Scientist: The target is a porin family protein from an unclassified Leptolyngbya, and the design is a 71-residue minibinder. Where do they meet?

Target: MAGQAAFAQPEEEDEPKQERGYIGIGGNVGFSGDESALGDGGFAIVSRTRIFDYLSLRNSTVFGDETASLFALTGEVPLTNSGGDITAIPFVGGGVWLHGELDPLLSVGVDVPLNDFTVTTRINVGFDNENTDAGLLIGIGYNFSLF

Starting binder: DIFYYFFLIFHHIFLYYQAEMIKKNAPEDKKEEKEELLEEYAKLLFEFIKDPENKELQEKLYKLMFKILFN

Colleague: Binder helices 1 and 3 lie across a largely hydrophobic patch of target strands and loops. Every binding verdict here rests on predicted structures, so contacts and outcomes alike are computed, not measured.

Scientist: Each trial mutates the best design so far, the parent. Does tyrosine in place of Met65, which rests on target Phe63 from helix 3, make binding stronger, weaker or no different?

Colleague: Far weaker, as predicted, with no reliable bound arrangement. A rigid ring may fit poorly where flexible methionine sits.

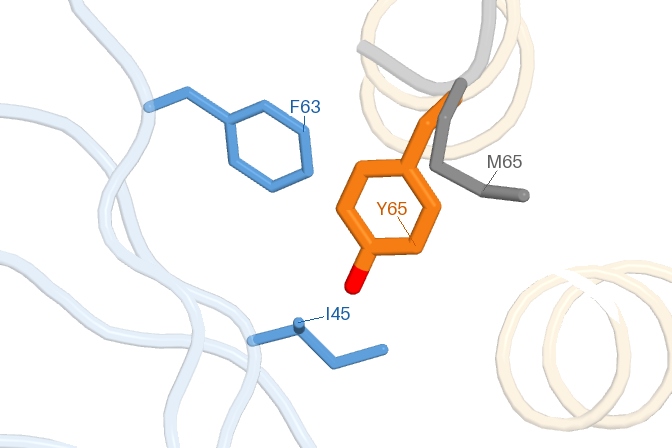
Tyrosine (orange) in place of Met65 (gray), overlaid on the parent's pose, with target Ile45 and Phe63 (blue). These views use one predicted model apiece and draw its polar contacts as dashes; the description keeps to bonds found in a majority of the models.

Scientist: Is phenylalanine in place of Leu69 worth pursuing? That helix 3 leucine touches target Ile45 and Phe63.

Colleague: Yes, it is predicted to bind better and becomes the parent. The ring keeps target Ile45 and trades Phe63 for Ile23 and Ile25, while some helix 1 contacts change. Its broader surface probably covers these isoleucines better.

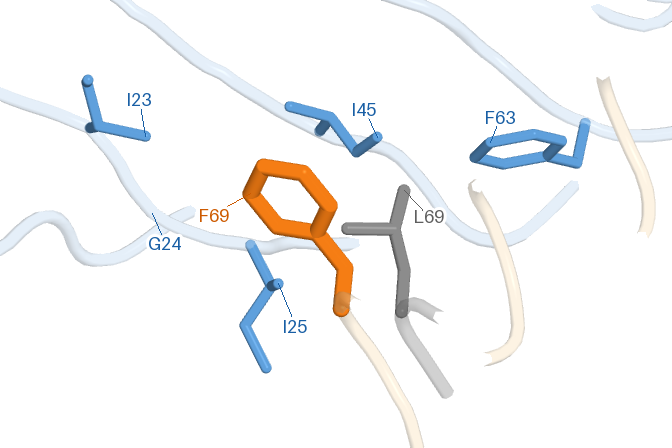
Phenylalanine in place of Leu69, with target Ile23, Ile25, Ile45 and Phe63.

Scientist: How would you categorise phenylalanine in place of Met65, which now only grazes target Ile45?

Colleague: Strongly affinity-reducing in the prediction, with no dependable pose. That suggests tyrosine's hydroxyl is not the sole problem at this position.

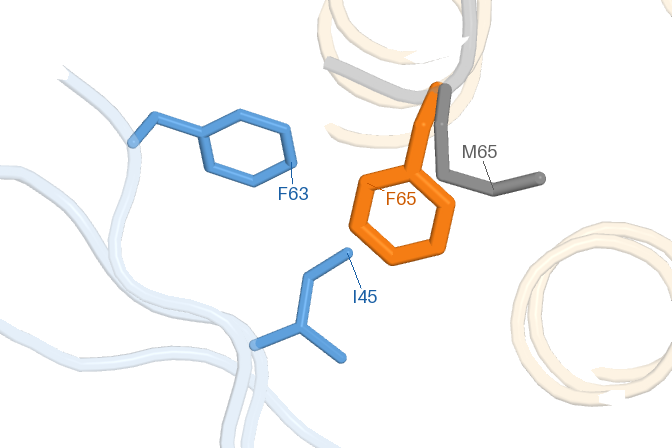
Phenylalanine in place of Met65, overlaid on the parent's pose, with target Ile45 and Phe63.

Scientist: Does leucine in place of Glu20, a helix 1 residue without lasting target contact, leave affinity intact?

Colleague: Yes, predicted affinity is about the same, and the parent stays. Leucine doesn't engage the target either, so losing the charge seems unimportant.

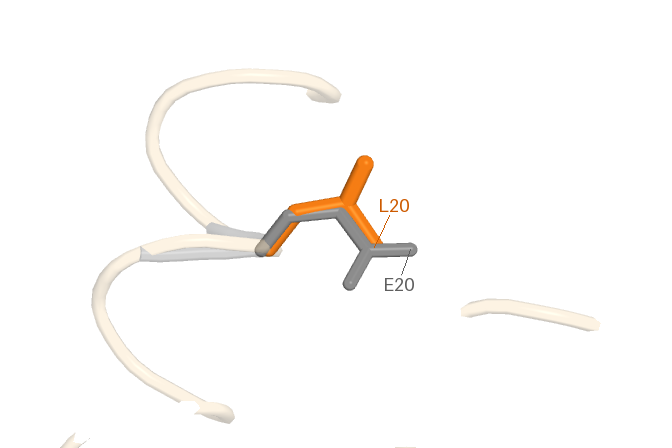
Leucine in place of Glu20, with no target residue near enough to draw.

Scientist: Take leucine in place of His11, serine in place of Leu15 and leucine in place of Lys55. From helix 1, His11 touches target Thr61, Phe71 and Leu98 and hydrogen-bonds to Ser69, while binder Leu15 brushes target Ile45 and Thr61. Lys55, on helix 3, has no regular partner. Stronger, weaker or unchanged?

Colleague: Predicted binding is much weaker, and no convincing pose emerges. Losing the hydrogen bond or Leu15's hydrophobic bulk could matter, but no mutation is isolated.

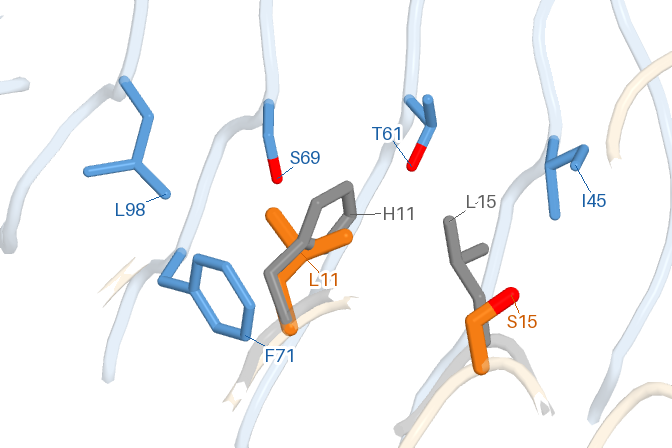
Leucine in place of His11 and serine in place of Leu15, overlaid on the parent's pose, with target Ile45, Thr61 and Ser69.

Scientist: Are tyrosine in place of Phe7, tyrosine in place of Phe66 and valine in place of Phe69 worth pursuing together? On the target, the first ring meets Leu98 and Leu102, the second Phe43 and Phe63, and the third the isoleucine patch.

Colleague: No, modelled binding is far worse and the placement uncertain. Burying hydroxyls among hydrophobic residues may be costly, as may shrinking residue 69.

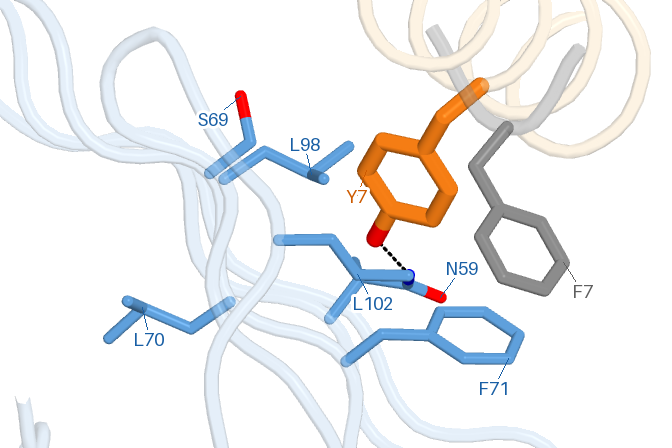
Tyrosine in place of Phe7, with target Phe71, Leu98 and Leu102.

Scientist: Categorise valine in place of Met21, alanine in place of Lys24 and methionine in place of Asn25, all on helix 1. Met21 touches target Ile23 and Phe144, Lys24 has no persistent contact, and Asn25 skims target Tyr142.

Colleague: Affinity-enhancing, by prediction, and all three carry forward. Val21 keeps target Ile23, Met25 settles against target Tyr142, and binder Phe7 regains target Val96. Methionine plausibly suits an aromatic neighbour better than asparagine does, though the credit belongs to the set.

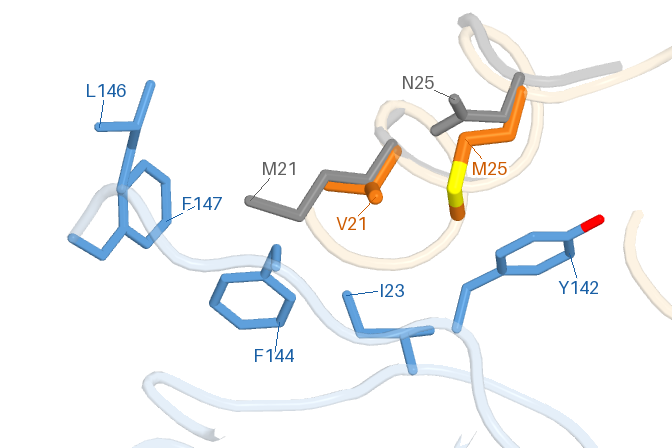
Valine in place of Met21 and methionine in place of Asn25, with target Ile23, Tyr142 and Phe144.

Scientist: In this new parent, does phenylalanine in place of Met65, still just grazing target Ile45, leave affinity intact?

Colleague: No, computed affinity drops sharply. The ring does press against Ile45, and other contacts form, but binder Tyr62, Phe69 and Phe70 lose target Thr67, Ile45 and Ala44, respectively. It may unseat its neighbours.

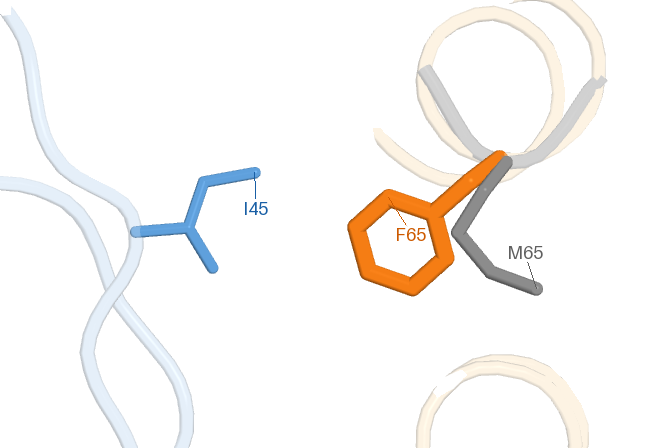
Phenylalanine in place of Met65 beside target Ile45, with the parent overlaid on the new pose.

Scientist: Is binding stronger, weaker or unchanged with tyrosine in place of Phe14? That helix 1 ring lies against target Asn59 and Phe71.

Colleague: Far weaker, as modelled. The binder docks differently, with Tyr14 against target Ile23, Ile45, Ser47 and Ser60 and hydrogen-bonded to Thr61's side chain and backbone. Satisfying the hydroxyl may favor a poorer overall fit.

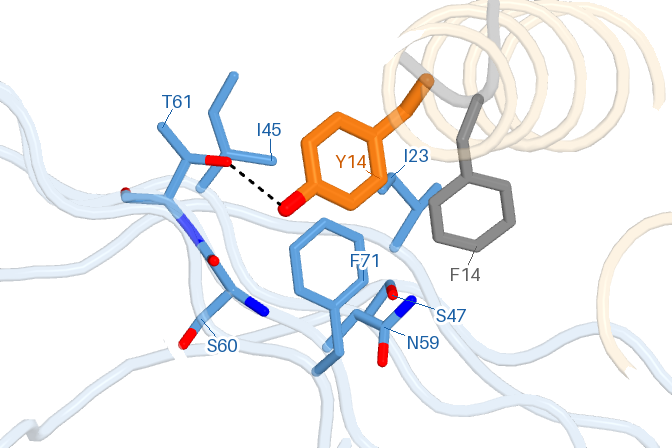
Tyrosine in place of Phe14, with target Asn59, Thr61 and Phe71.

Scientist: Is that mutation worth pursuing alongside glutamate in place of Phe46 and phenylalanine in place of Met65? Phe46, on helix 2, lacks stable target contact, and Met65 skims target Ile45.

Colleague: No, predicted binding is much worse. The pose changes, Tyr14 again bonds to target Thr61, Phe65 meets target Leu57, and Glu46 stays unengaged. Either aromatic mutation could account for the loss, since each fares badly alone.

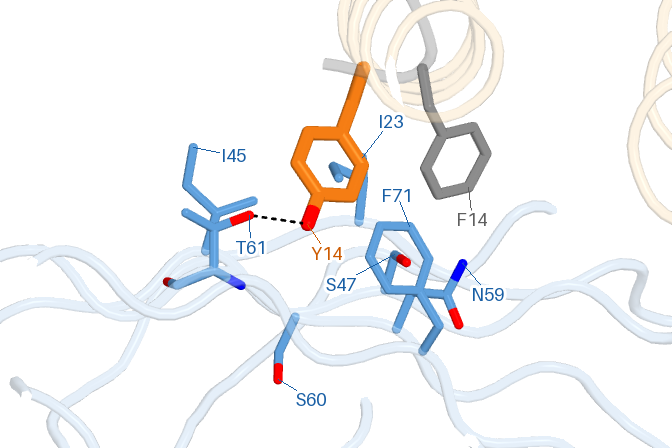
Tyrosine in place of Phe14, with target Ile45, Ser47 and Thr61.

Scientist: Categorise aspartate in place of Phe7, phenylalanine in place of Leu8 and isoleucine in place of Phe10, on helix 1. On the target, the first position covers Phe71, Val96, Leu98 and Leu102, the second brushes Leu98, and the third touches Phe71.

Colleague: Severely affinity-reducing, as computed, with no trustworthy pose. A charge in that hydrophobic cluster is a likely cause, though the other mutations may contribute.

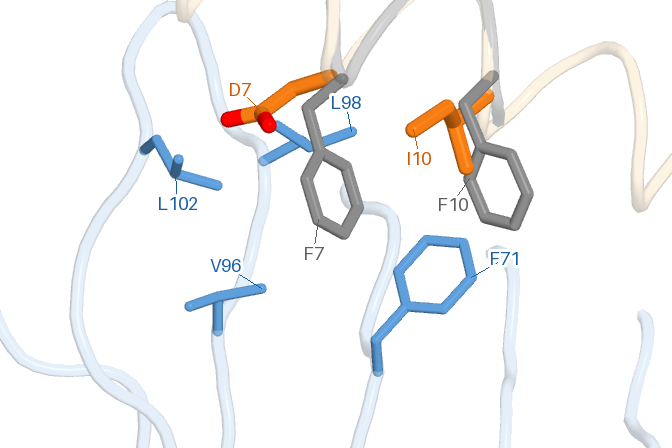
Aspartate in place of Phe7 and isoleucine in place of Phe10, overlaid on the parent's pose, with target Phe71, Val96, Leu98 and Leu102.

Scientist: Does affinity survive tyrosine in place of Phe14, leucine in place of Glu20 and isoleucine in place of Phe66? Phe14 meets target Asn59 and Phe71, Glu20 is free, and Phe66 meets target Phe43 and Phe63.

Colleague: No, expected affinity falls steeply. In a different pose, Tyr14 bonds to target Thr61, Ile66 touches target Ile51, and Leu20 remains free. The tyrosine may explain this, leaving isoleucine's effect unknown.

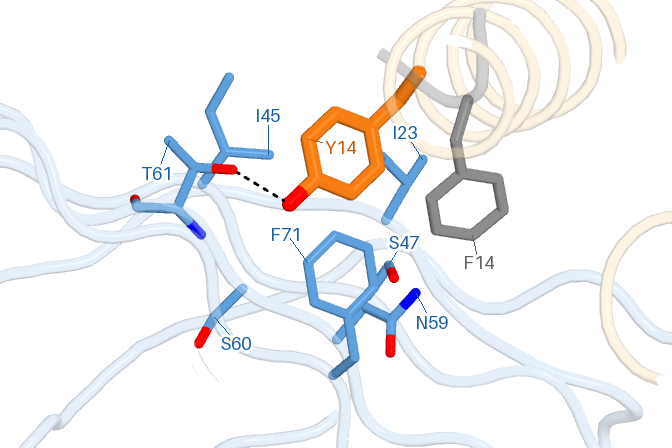
Tyrosine in place of Phe14, with target Ile23, Ile45 and Thr61.

Scientist: What about leucine in place of Met65, with its light touch on target Ile45: stronger, weaker or unchanged?

Colleague: Much weaker in the prediction. Leu65 only brushes target Phe63, and the contacts don't explain so large a loss. Since both rings and a branched chain fare badly, methionine's slim, flexible shape may matter.

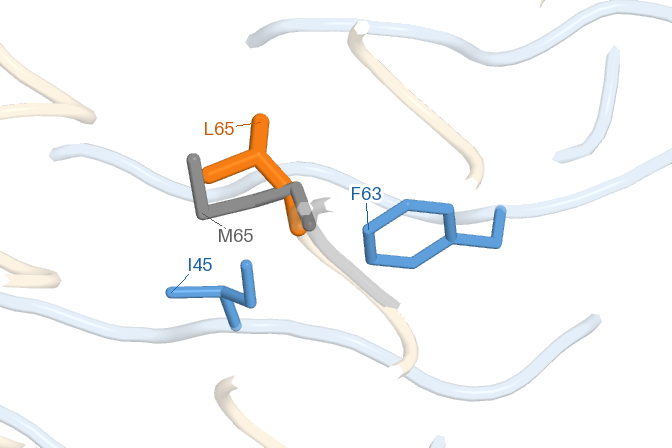
Leucine in place of Met65, with target Ile45 and Phe63.

Scientist: Is serine in place of His11 worth pursuing? The histidine hydrogen-bonds to target Ser69 and touches Thr61, Phe71 and Leu98.

Colleague: Not for binding, which is predicted to be about the same, so the parent stays. Ser11 retains only target Phe71, suggesting that the hydrogen bond is dispensable, and unlikely by itself to explain the earlier loss involving Leu11.

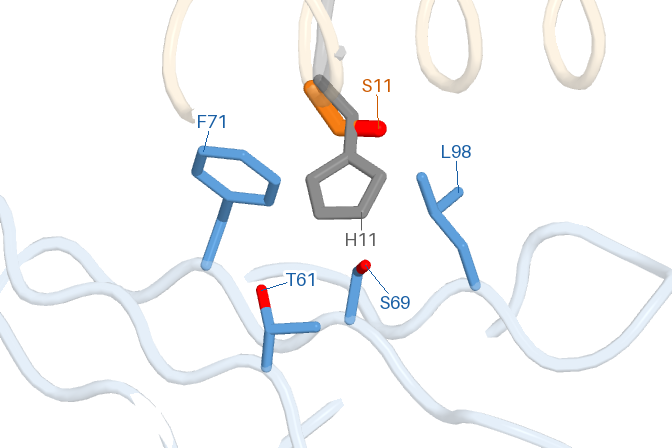
Serine in place of His11, with target Thr61, Ser69, Phe71 and Leu98.

Scientist: Categorise tyrosine in place of Phe14, leucine in place of Gln18 and leucine in place of Lys23, on helix 1. Phe14 meets target Asn59 and Phe71, Gln18 touches target Ile23 and hydrogen-bonds to Asn59, and Lys23 has no lasting partner.

Colleague: Strongly affinity-reducing, as modelled. The pose shifts: Tyr14 bonds to target Ser60 and Thr61, Leu18 takes over target Asn59 and Phe71, and binder Phe69 loses target Ile25. Binder Leu23 stays unengaged. The tyrosine is again suspect, which obscures glutamine's value.

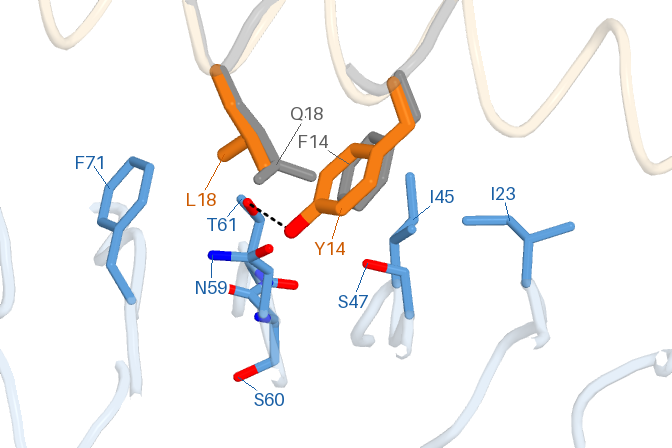
Tyrosine in place of Phe14 and leucine in place of Gln18, with target Asn59, Thr61 and Phe71 and the parent overlaid on the new pose.

Scientist: Combine tyrosine in place of Phe14, beside target Asn59 and Phe71, with leucine in place of the free Glu20 and phenylalanine in place of Met65, near target Ile45. Stronger, weaker or unchanged?

Colleague: Far weaker, by prediction. The binder shifts, Tyr14 only skims target Ser47 and Asn59, and neither Leu20 nor Phe65 holds a contact. Binder His11 and Val21 lose packing too. The two aromatic mutations apparently don't compensate for each other.

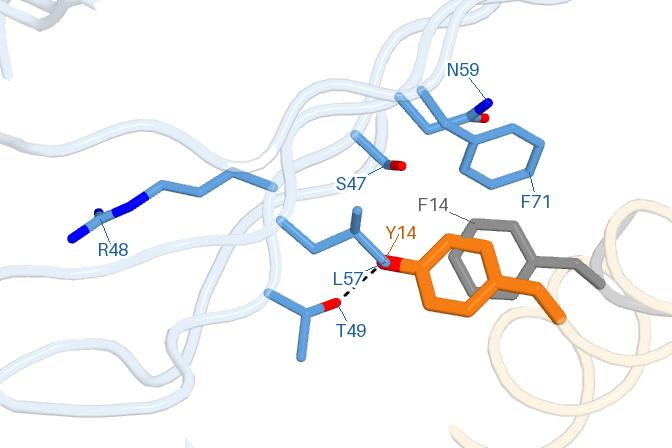
Tyrosine in place of Phe14, with target Ser47, Asn59 and Phe71.

Scientist: Does aspartate in place of Leu8, which just reaches target Leu98 from helix 1, leave affinity intact?

Colleague: No, predicted affinity drops greatly, with no reliable pose. Even this peripheral spot may be too hydrophobic for a charge, or aspartate may destabilise the helix.

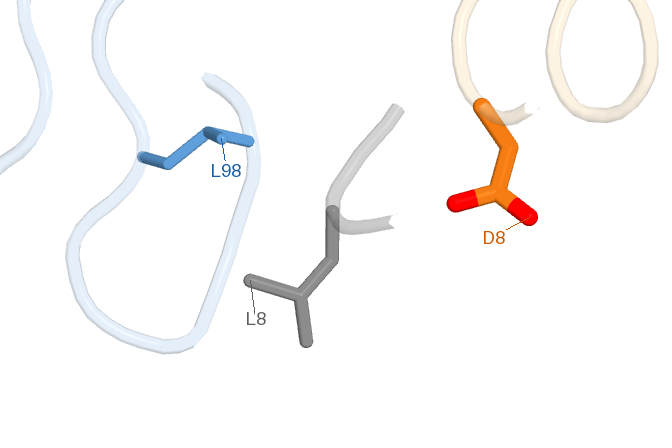
Aspartate in place of Leu8, overlaid on the parent's pose, with target Leu98.

Scientist: Which design comes out best overall?

Colleague: The one carrying Val21, Ala24, Met25 and Phe69. Its interface is confidently modelled, and it is predicted to bind far better than the start.

Final binder: DIFYYFFLIFHHIFLYYQAEVIKAMAPEDKKEEKEELLEEYAKLLFEFIKDPENKELQEKLYKLMFKIFFN

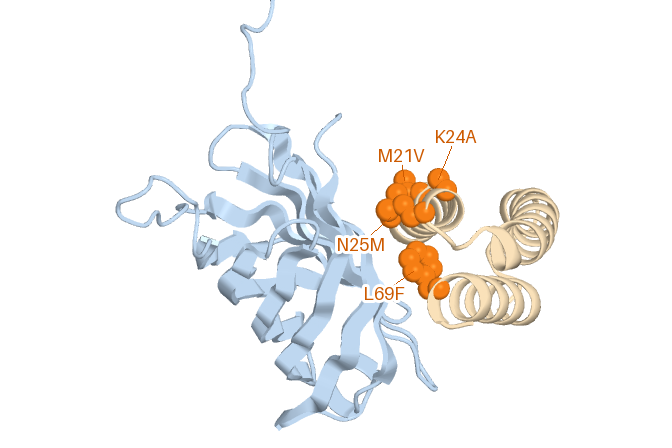
The final complex, with the target pale blue, the binder pale orange and the mutated side chains as orange spheres.

Scientist: So what does this target want from a binder?

Colleague: The predictions favor a hydrophobic face rich in aromatic rings. On helix 1, Tyr4 and Phe7 cover the area around target Leu98 and Leu102, Phe10 and Phe14 meet target Phe71, and polar Gln18 bonds to target Asn59. On helix 3, Tyr62, Phe66 and Phe70 gather around target Phe63, while position 69 does better with phenylalanine than leucine against the target's isoleucines. Binder Val21, Ala24 and Met25 help as a group, extending packing to target Tyr142. Position 11 accepts histidine or serine, and position 20 glutamate or leucine.

They also favor keeping methionine at 65, despite its slight contact, and avoiding tyrosine at 14, aspartate at 8 and, less certainly, aspartate at 7. An added hydrogen bond or contact brings no predicted gain here when it disturbs the surrounding fit.